Biochemist: The target is a DUF2642 domain-containing protein from Solibacillus.

Target sequence: MSRKLLNTQLEMFLKREITVAVGEDLITGTLEAVKQDFLILTESINTYERESITRIIVLSQISYIQVPL

Starting nanobody: QVQLVESGGGLVQPGGSLRLSCVASGFTLSSGGINYMGWFRQAPGKEREGLSLIDRRRDIITSYSDSVKGRFTISRDNAKNTVYLQMNSLKPEDTAVYYCVAVRLRGDDVDPYWGQGTQVTVSS

A model of the two together, with the target as the first chain:
Amino acid sequence: MSRKLLNTQLEMFLKREITVAVGEDLITGTLEAVKQDFLILTESINTYERESITRIIVLSQISYIQVPL
Amino acid sequence: QVQLVESGGGLVQPGGSLRLSCVASGFTLSSGGINYMGWFRQAPGKEREGLSLIDRRRDIITSYSDSVKGRFTISRDNAKNTVYLQMNSLKPEDTAVYYCVAVRLRGDDVDPYWGQGTQVTVSS
């Protein structure tokens, strides 16, 4: 899948939860921003305490993306 | 305004080493500085490839790409506002333009800044 097509499709999921596979890791978080070469997710690390972290993910390192139905 | 200046590119023989530097300038202390710095590259006929990113605490926050893992090392000197890429065991397929990137996060705003690029050519 070309990078331009991936970016266009990802913009449809802004502010929604997605899962991104990078290497052997699966990262789940809210899609906050999509840029030309990377995206920003907010990952919840403790829902009881409402703790979250910002993840920056390089698009060229993504194996696949899981989106909500 | 943030400006990035890369240096250290050039011609090197296979198996050799190069160290790239990128100095970021043009921001103020009140802005909180640059959250992430890192390196991408683009070889002829290929899409731009992300190599690695490093945060202000010098934690490497993305995996190195598989093509360079074990051979390239990113590091950062916050006092000099500089990021480095140490490239060892260079191969002809590492021939590319190498770009420095700096990313500033301000609330919901994501501000990426790119350098002009420096050519690295690995050839006998």

Structural biologist: The structures and binding effects here are computed predictions, so experiments might show something different.

Biochemist: Numbering sequentially along each chain, the first round makes L53F and V110W in the binder. Stronger or weaker binding?

Structural biologist: Weaker, as predicted, so the start remains the parent. Trp110 in CDR3 keeps valine's contact with target Ile40, reaches Glu32 and Ala33, and makes a backbone hydrogen bond with Lys35. But Phe53 in CDR2 loses target Val58, and the framework loses hydrogen bonds to target Arg3 and Ser60, perhaps because the added bulk unsettles the fit.

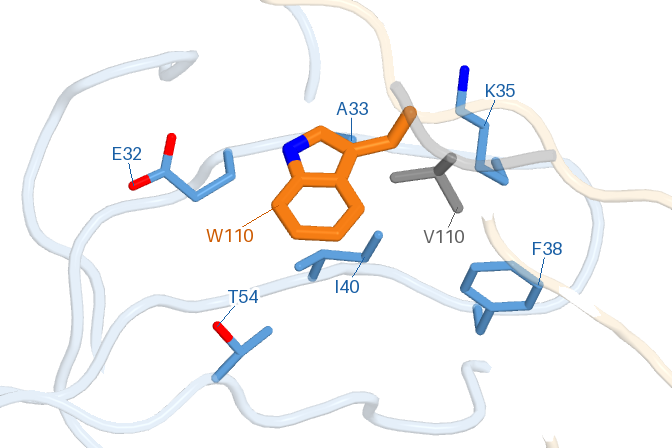
V110W near target Ala33, Lys35 and Ile40, with the old side chain gray, the new one orange and target residues blue. Only one of the repeated predictions is pictured each time, with dashes for its possible hydrogen bonds; the text goes by what most predictions agree on, which may be fewer bonds.

Biochemist: Y36F with V110F: good idea or bad?

Structural biologist: Good; predicted affinity rises, and this becomes the parent. Without its hydroxyl, residue 36 in CDR1 touches target Thr54 as well as Ile56. Phe110 keeps target Ile40 but leaves Lys35. Binder Thr62 gains target Ile56, while binder Leu53 loses target Val58. Nonpolar rings plausibly suit these isoleucines, though neither substitution can be credited alone.

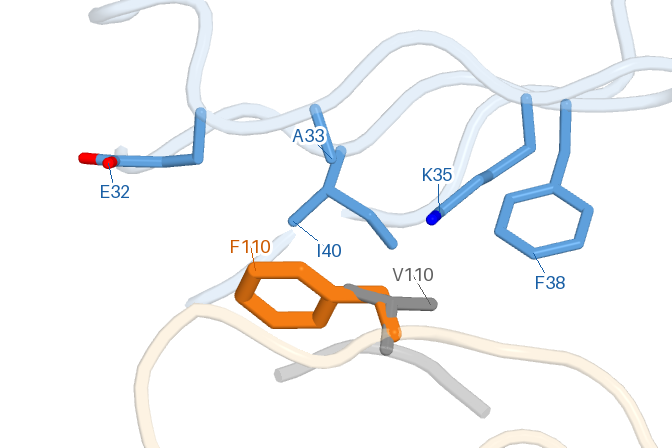
V110F beside target Lys35, Phe38 and Ile40.

Biochemist: What would you anticipate from D108I and F110H?

Structural biologist: A decline in predicted binding. Position 108 in CDR3 has no stable contact before or after. His110 keeps target Ile40 and adds Ala33, so lost contacts don't explain it. The more polar ring may suit that patch less.

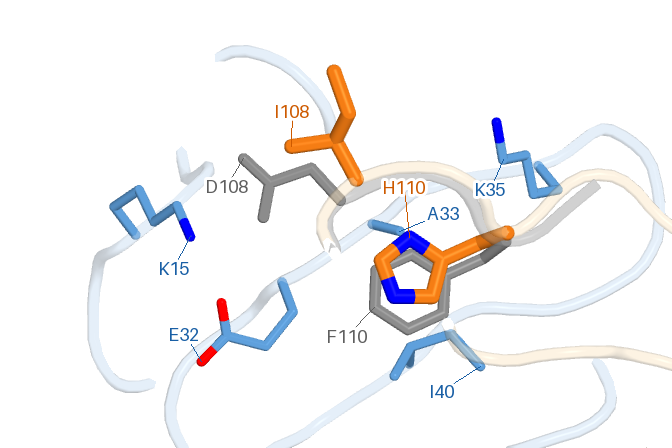
F110H and D108I with target Lys15, Ala33 and Ile40.

Biochemist: Does F110Q with D111E improve or worsen binding?

Structural biologist: It worsens it greatly in the prediction. Gln110 gives up target Ile40 and only grazes Lys35, as binder residue 111 does in either form. The binder shifts, and its framework Trp114 leaves target Asp37. Losing a hydrophobic side chain at 110 is a likely contributor.

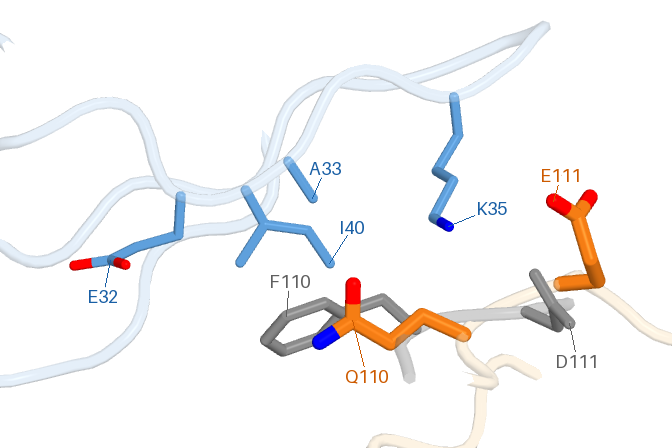
F110Q and D111E near target Lys35 and Ile40.

Biochemist: If I introduce F36L and L105I, does binding go down?

Structural biologist: Yes, predicted binding drops sharply. In the parent, Phe36 rests against target Thr54 and Ile56, while Leu105 in CDR3 has no consistent partner. The variant can't be placed reliably, so I can only suspect that leucine replaces the flat ring poorly.

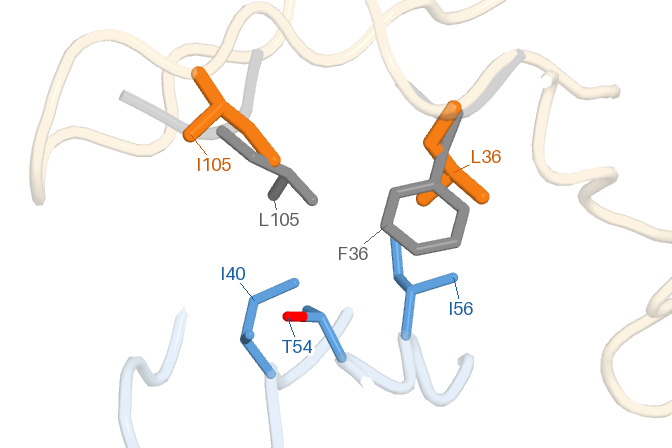
F36L and L105I overlaid on the parent's pose, with target Ile40, Thr54 and Ile56.

Biochemist: Rate F36Y with L105Y: helps, hurts or neutral?

Structural biologist: It hurts predicted binding. Tyr36 keeps target Ile56 and trades packing against Thr54 for a hydrogen bond to its backbone. Tyr105 reaches target Ile40 and Thr54, but binder Leu53 loses target Ile56. Given those gains, the contacts don't readily explain the decline.

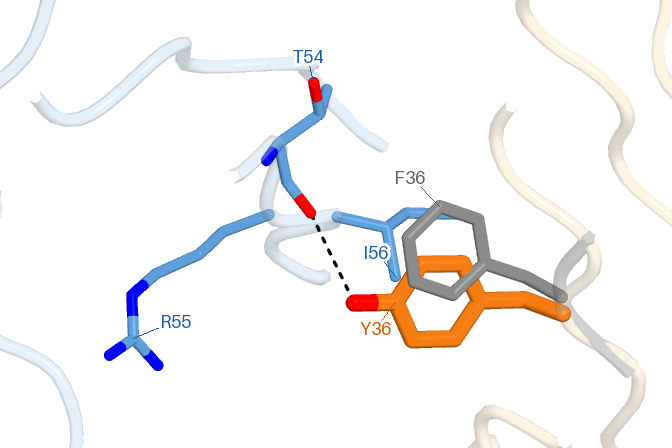
F36Y beside target Thr54, Arg55 and Ile56.

Biochemist: L105I plus D108S: stronger or weaker?

Structural biologist: Neither; predicted binding is about equal, and the parent stays. Ile105 just brushes target Thr54, and Ser108, like the aspartate, finds no lasting partner. Since L105I is tolerated here, F36L looks the likelier cause of the earlier drop.

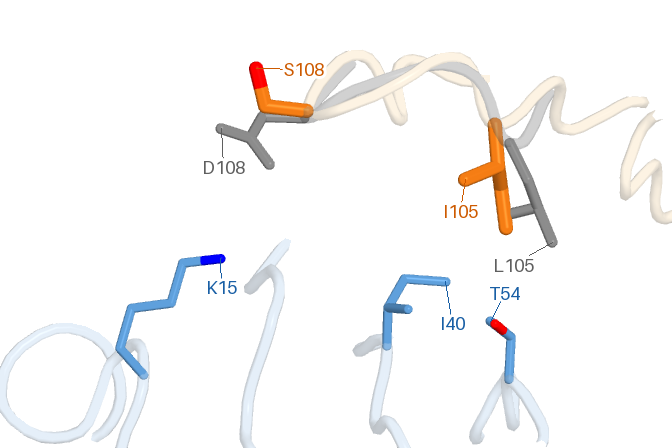
L105I and D108S with target Lys15, Ile40 and Thr54.

Biochemist: Is F36Y with R58G a good idea?

Structural biologist: A bad one; modelled binding drops. Tyr36 holds target Ile56 but loses Thr54, and binder Thr62 also comes off target Ile56. In CDR2, glycine removes the Arg58 side chain that lay against target Ile53. Either substitution could be costly, since both reduce packing along this strand.

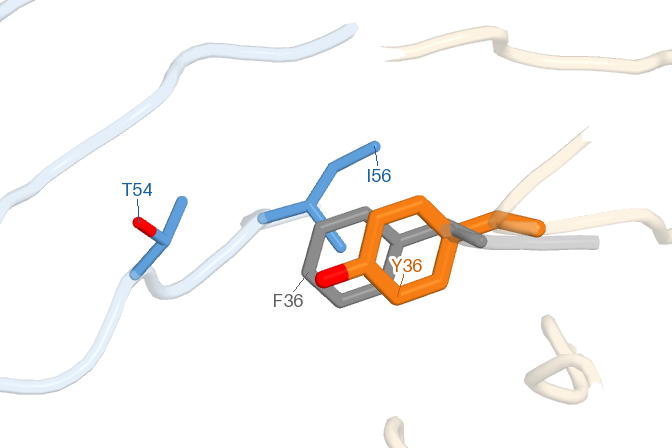
F36Y with target Thr54 and Ile56.

Biochemist: What outcome would you expect for F36P and D108N?

Structural biologist: A steep predicted decline, with no dependable binding position. Asp108 has no regular contact to lose, whereas Phe36 covers target Thr54 and Ile56. Proline removes that aromatic surface and may distort the binder's backbone.

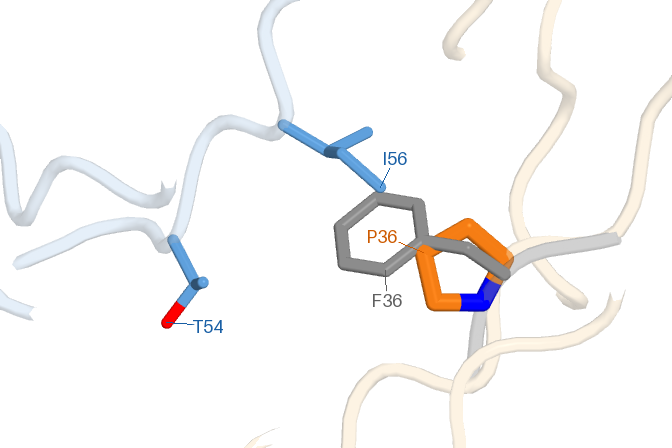
F36P superimposed on the parent's pose, near target Thr54 and Ile56.

Biochemist: And does F36P improve or worsen things alongside D111N?

Structural biologist: It worsens predicted binding severely, again leaving the arrangement uncertain. The parent's Asp111 only skims target Lys35. Trading the Phe36 ring for proline, common to both rounds, is the natural suspect.

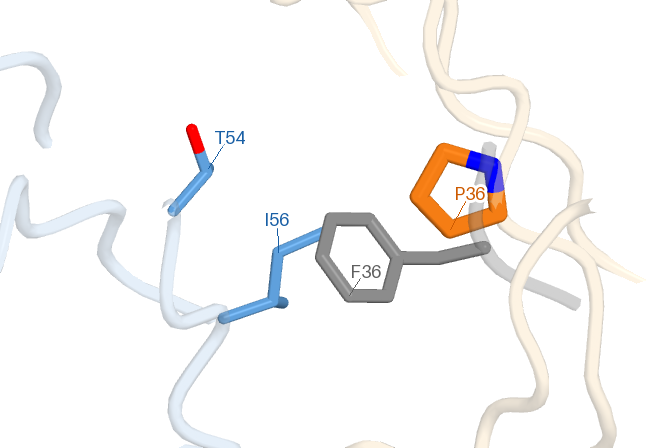
F36P beside target Thr54 and Ile56.

Biochemist: With L105I and D111P, does binding fall?

Structural biologist: Yes, by a lot in the prediction, and no trustworthy complex emerges. Neither original residue contacts the target much, so direct packing doesn't explain it. With L105I tolerated earlier, I suspect proline constrains CDR3 next to the binder's Phe110.

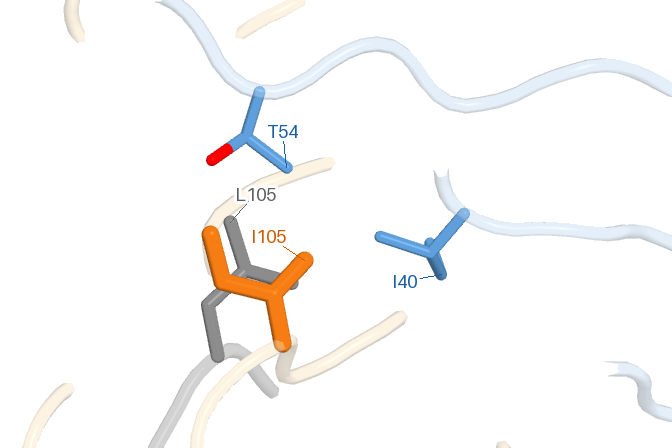
L105I laid over the parent's pose, with target Ile40 and Thr54.

Biochemist: How do you rate T62V with P112M?

Structural biologist: It hurts predicted binding badly. In the parent, Thr62 in CDR2 meets target Ile56, and Pro112 in CDR3 sits against target Phe38. The new contacts are too uncertain to read. Methionine may be too long there, or threonine's hydroxyl may matter.

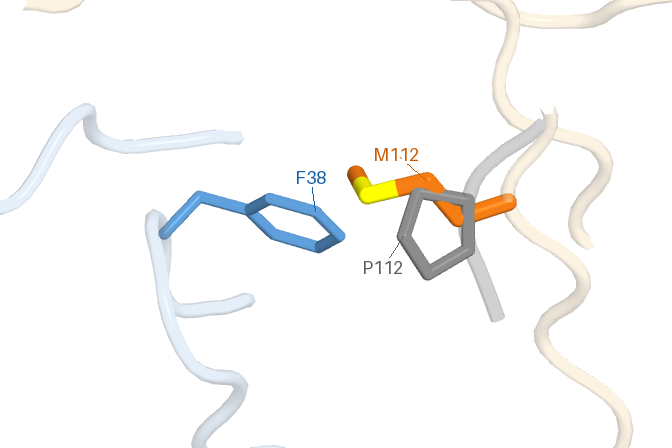
P112M placed on the parent's pose beside target Phe38.

Biochemist: Stronger or weaker for F36M with T62Y?

Structural biologist: Far weaker, the prediction says, with no settled placement. Both original residues touch target Ile56. A flexible chain replacing one and a bulky ring replacing the other could spoil that shared packing.

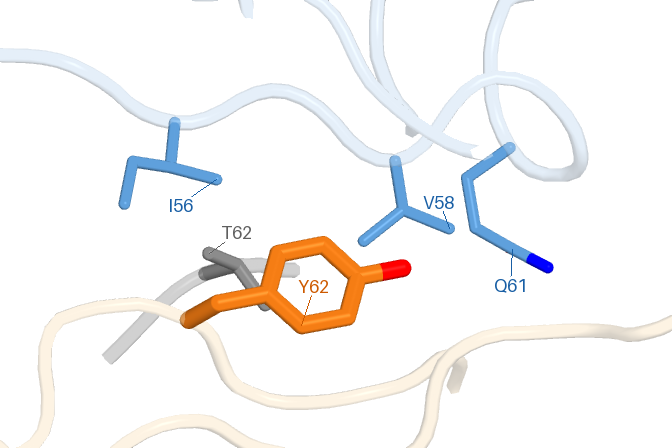
T62Y near target Ile56, Val58 and Gln61.

Biochemist: F36I and F110E: good or bad for binding?

Structural biologist: Bad; computed affinity plunges, and the binder's position is unclear. The rings facing target Ile56 and Ile40 both go. Glutamate would also put a charge against a hydrophobic patch, which is probably unfavorable.

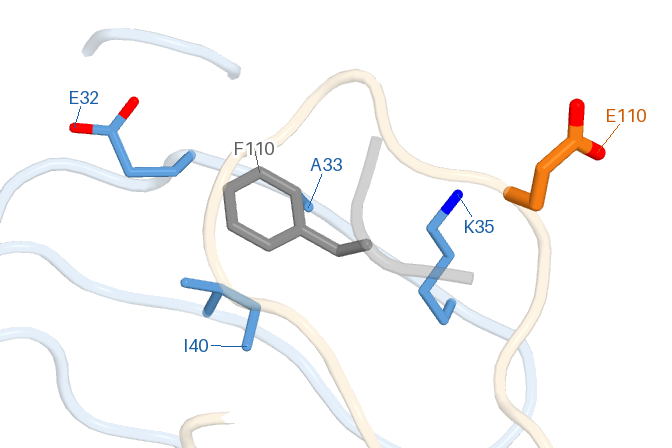
F110E overlaid on the parent's pose, near target Glu32, Lys35 and Ile40.

Biochemist: What do you anticipate from G33S with P112V?

Structural biologist: A predicted improvement, making this the new parent. Val112 keeps proline's contact with target Phe38 and adds Gln36. Binder Phe40 and Leu53 also reach target Phe38, and Leu53 regains target Val58, although binder Phe36 and Thr62 lose target Thr54 and Ile56 respectively. Closer packing around Phe38 may be the reason. Position 33 in CDR1 makes no steady contact either way, but could act indirectly.

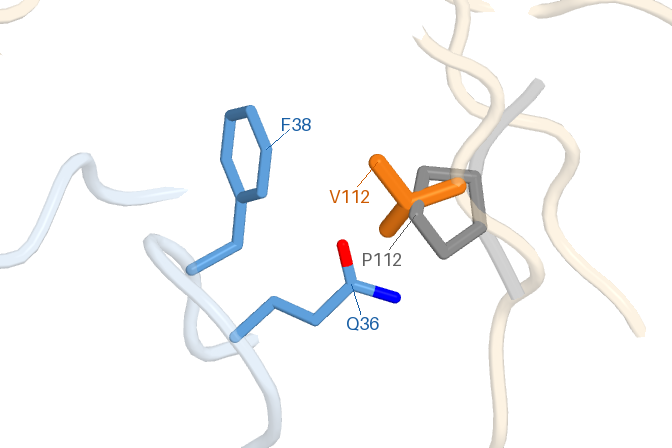
P112V with target Gln36 and Phe38.

Biochemist: Do R56L and F110V improve or worsen binding?

Structural biologist: They improve predicted binding, and both carry forward. In this round's parent, Phe110 spans target Ala33, Lys35, Phe38, Leu39 and Ile40. Valine retains only Lys35 and Phe38, including the backbone hydrogen bond with Lys35. Residue 56 in CDR2 has no persistent contact in either form. Binder Arg58 gains target Ile53, but the binder's Phe40 and Leu53 lose some packing. The contacts don't account for the gain, and either substitution could be responsible.

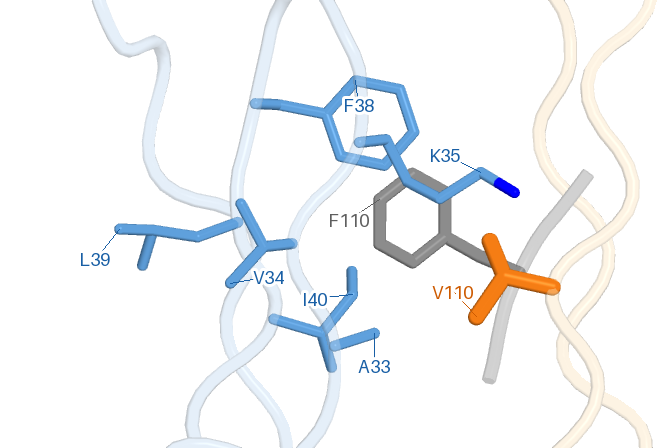
F110V among target Ala33, Lys35, Phe38 and Ile40.

Biochemist: If I add L105I and D111T, does binding go down?

Structural biologist: No, it's predicted to hold steady, so the parent is unchanged. Leu105 now touches target Ile40 and Thr54, and isoleucine keeps only Ile40. Residue 111 stays without a firm partner, while binder Val110 swaps target Phe38 for Ile40. These look like minor rearrangements.

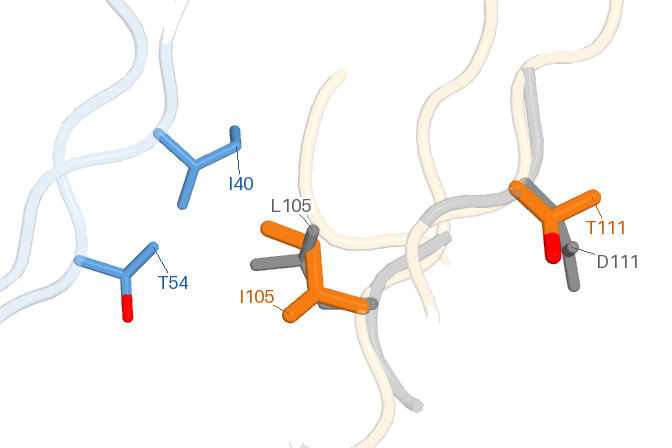
L105I and D111T with target Ile40 and Thr54.

Biochemist: Rate F36Y with R58P: helps, hurts or neutral?

Structural biologist: It hurts predicted binding heavily, leaving no reliable pose. The parent's Phe36 and Arg58 lie against target Ile56 and Ile53 respectively. The hydroxyl adds polarity at the first contact, while proline may remove the second and bend CDR2.

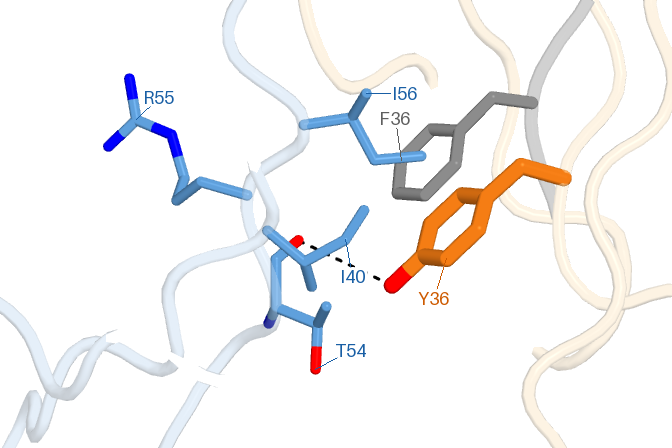
F36Y near target Ile40, Thr54 and Ile56.

Biochemist: Which design comes out best overall?

Structural biologist: The one carrying G33S, Y36F, R56L and P112V, with position 110 back at its starting valine. It has a confidently modelled interface and is predicted to bind far better than the start.

Its sequence: QVQLVESGGGLVQPGGSLRLSCVASGFTLSSGSINFMGWFRQAPGKEREGLSLIDLRRDIITSYSDSVKGRFTISRDNAKNTVYLQMNSLKPEDTAVYYCVAVRLRGDDVDVYWGQGTQVTVSS

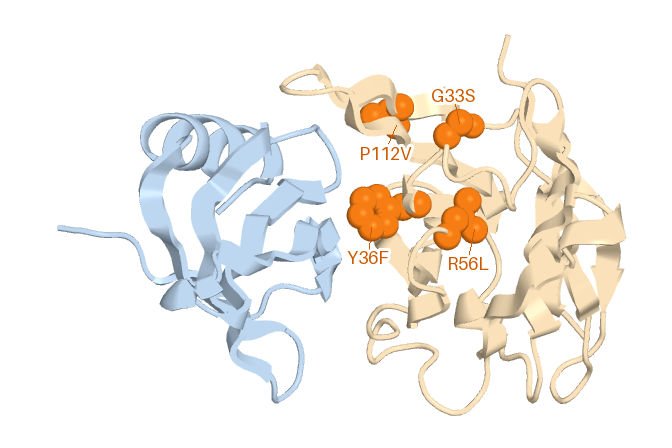
The whole final complex, with the target pale blue, the binder pale orange and side chains that differ from the start as orange spheres.

Biochemist: So what does this target want from a binder?

Structural biologist: The predictions favor hydrophobic cover for its strands. Binder Phe36 and Val103 meet target Ile56; binder Val103, Val110 and Val112 surround target Phe38; and binder Leu105 and Arg58 lie against target Ile40 and Ile53 respectively.

The framework contributes too, with Phe40 and Trp114 against target Asp37, and Gly50, Leu51 and Ser63 making backbone hydrogen bonds with target Gln61. Binder Glu47, Arg48 and, in CDR3, Asp108 form salt bridges to target Arg3, Asp37 and Lys15, in that order.

Substitutions come in pairs, so individual preferences are inferences. Still, the predictions favor phenylalanine at 36, valine at 112, valine or phenylalanine at 110, leucine or isoleucine at 105, and keeping Arg58 and Thr62. They disfavor polar or charged residues at 110, tyrosine or nonaromatic replacements at 36, and proline at 36, 58 or 111.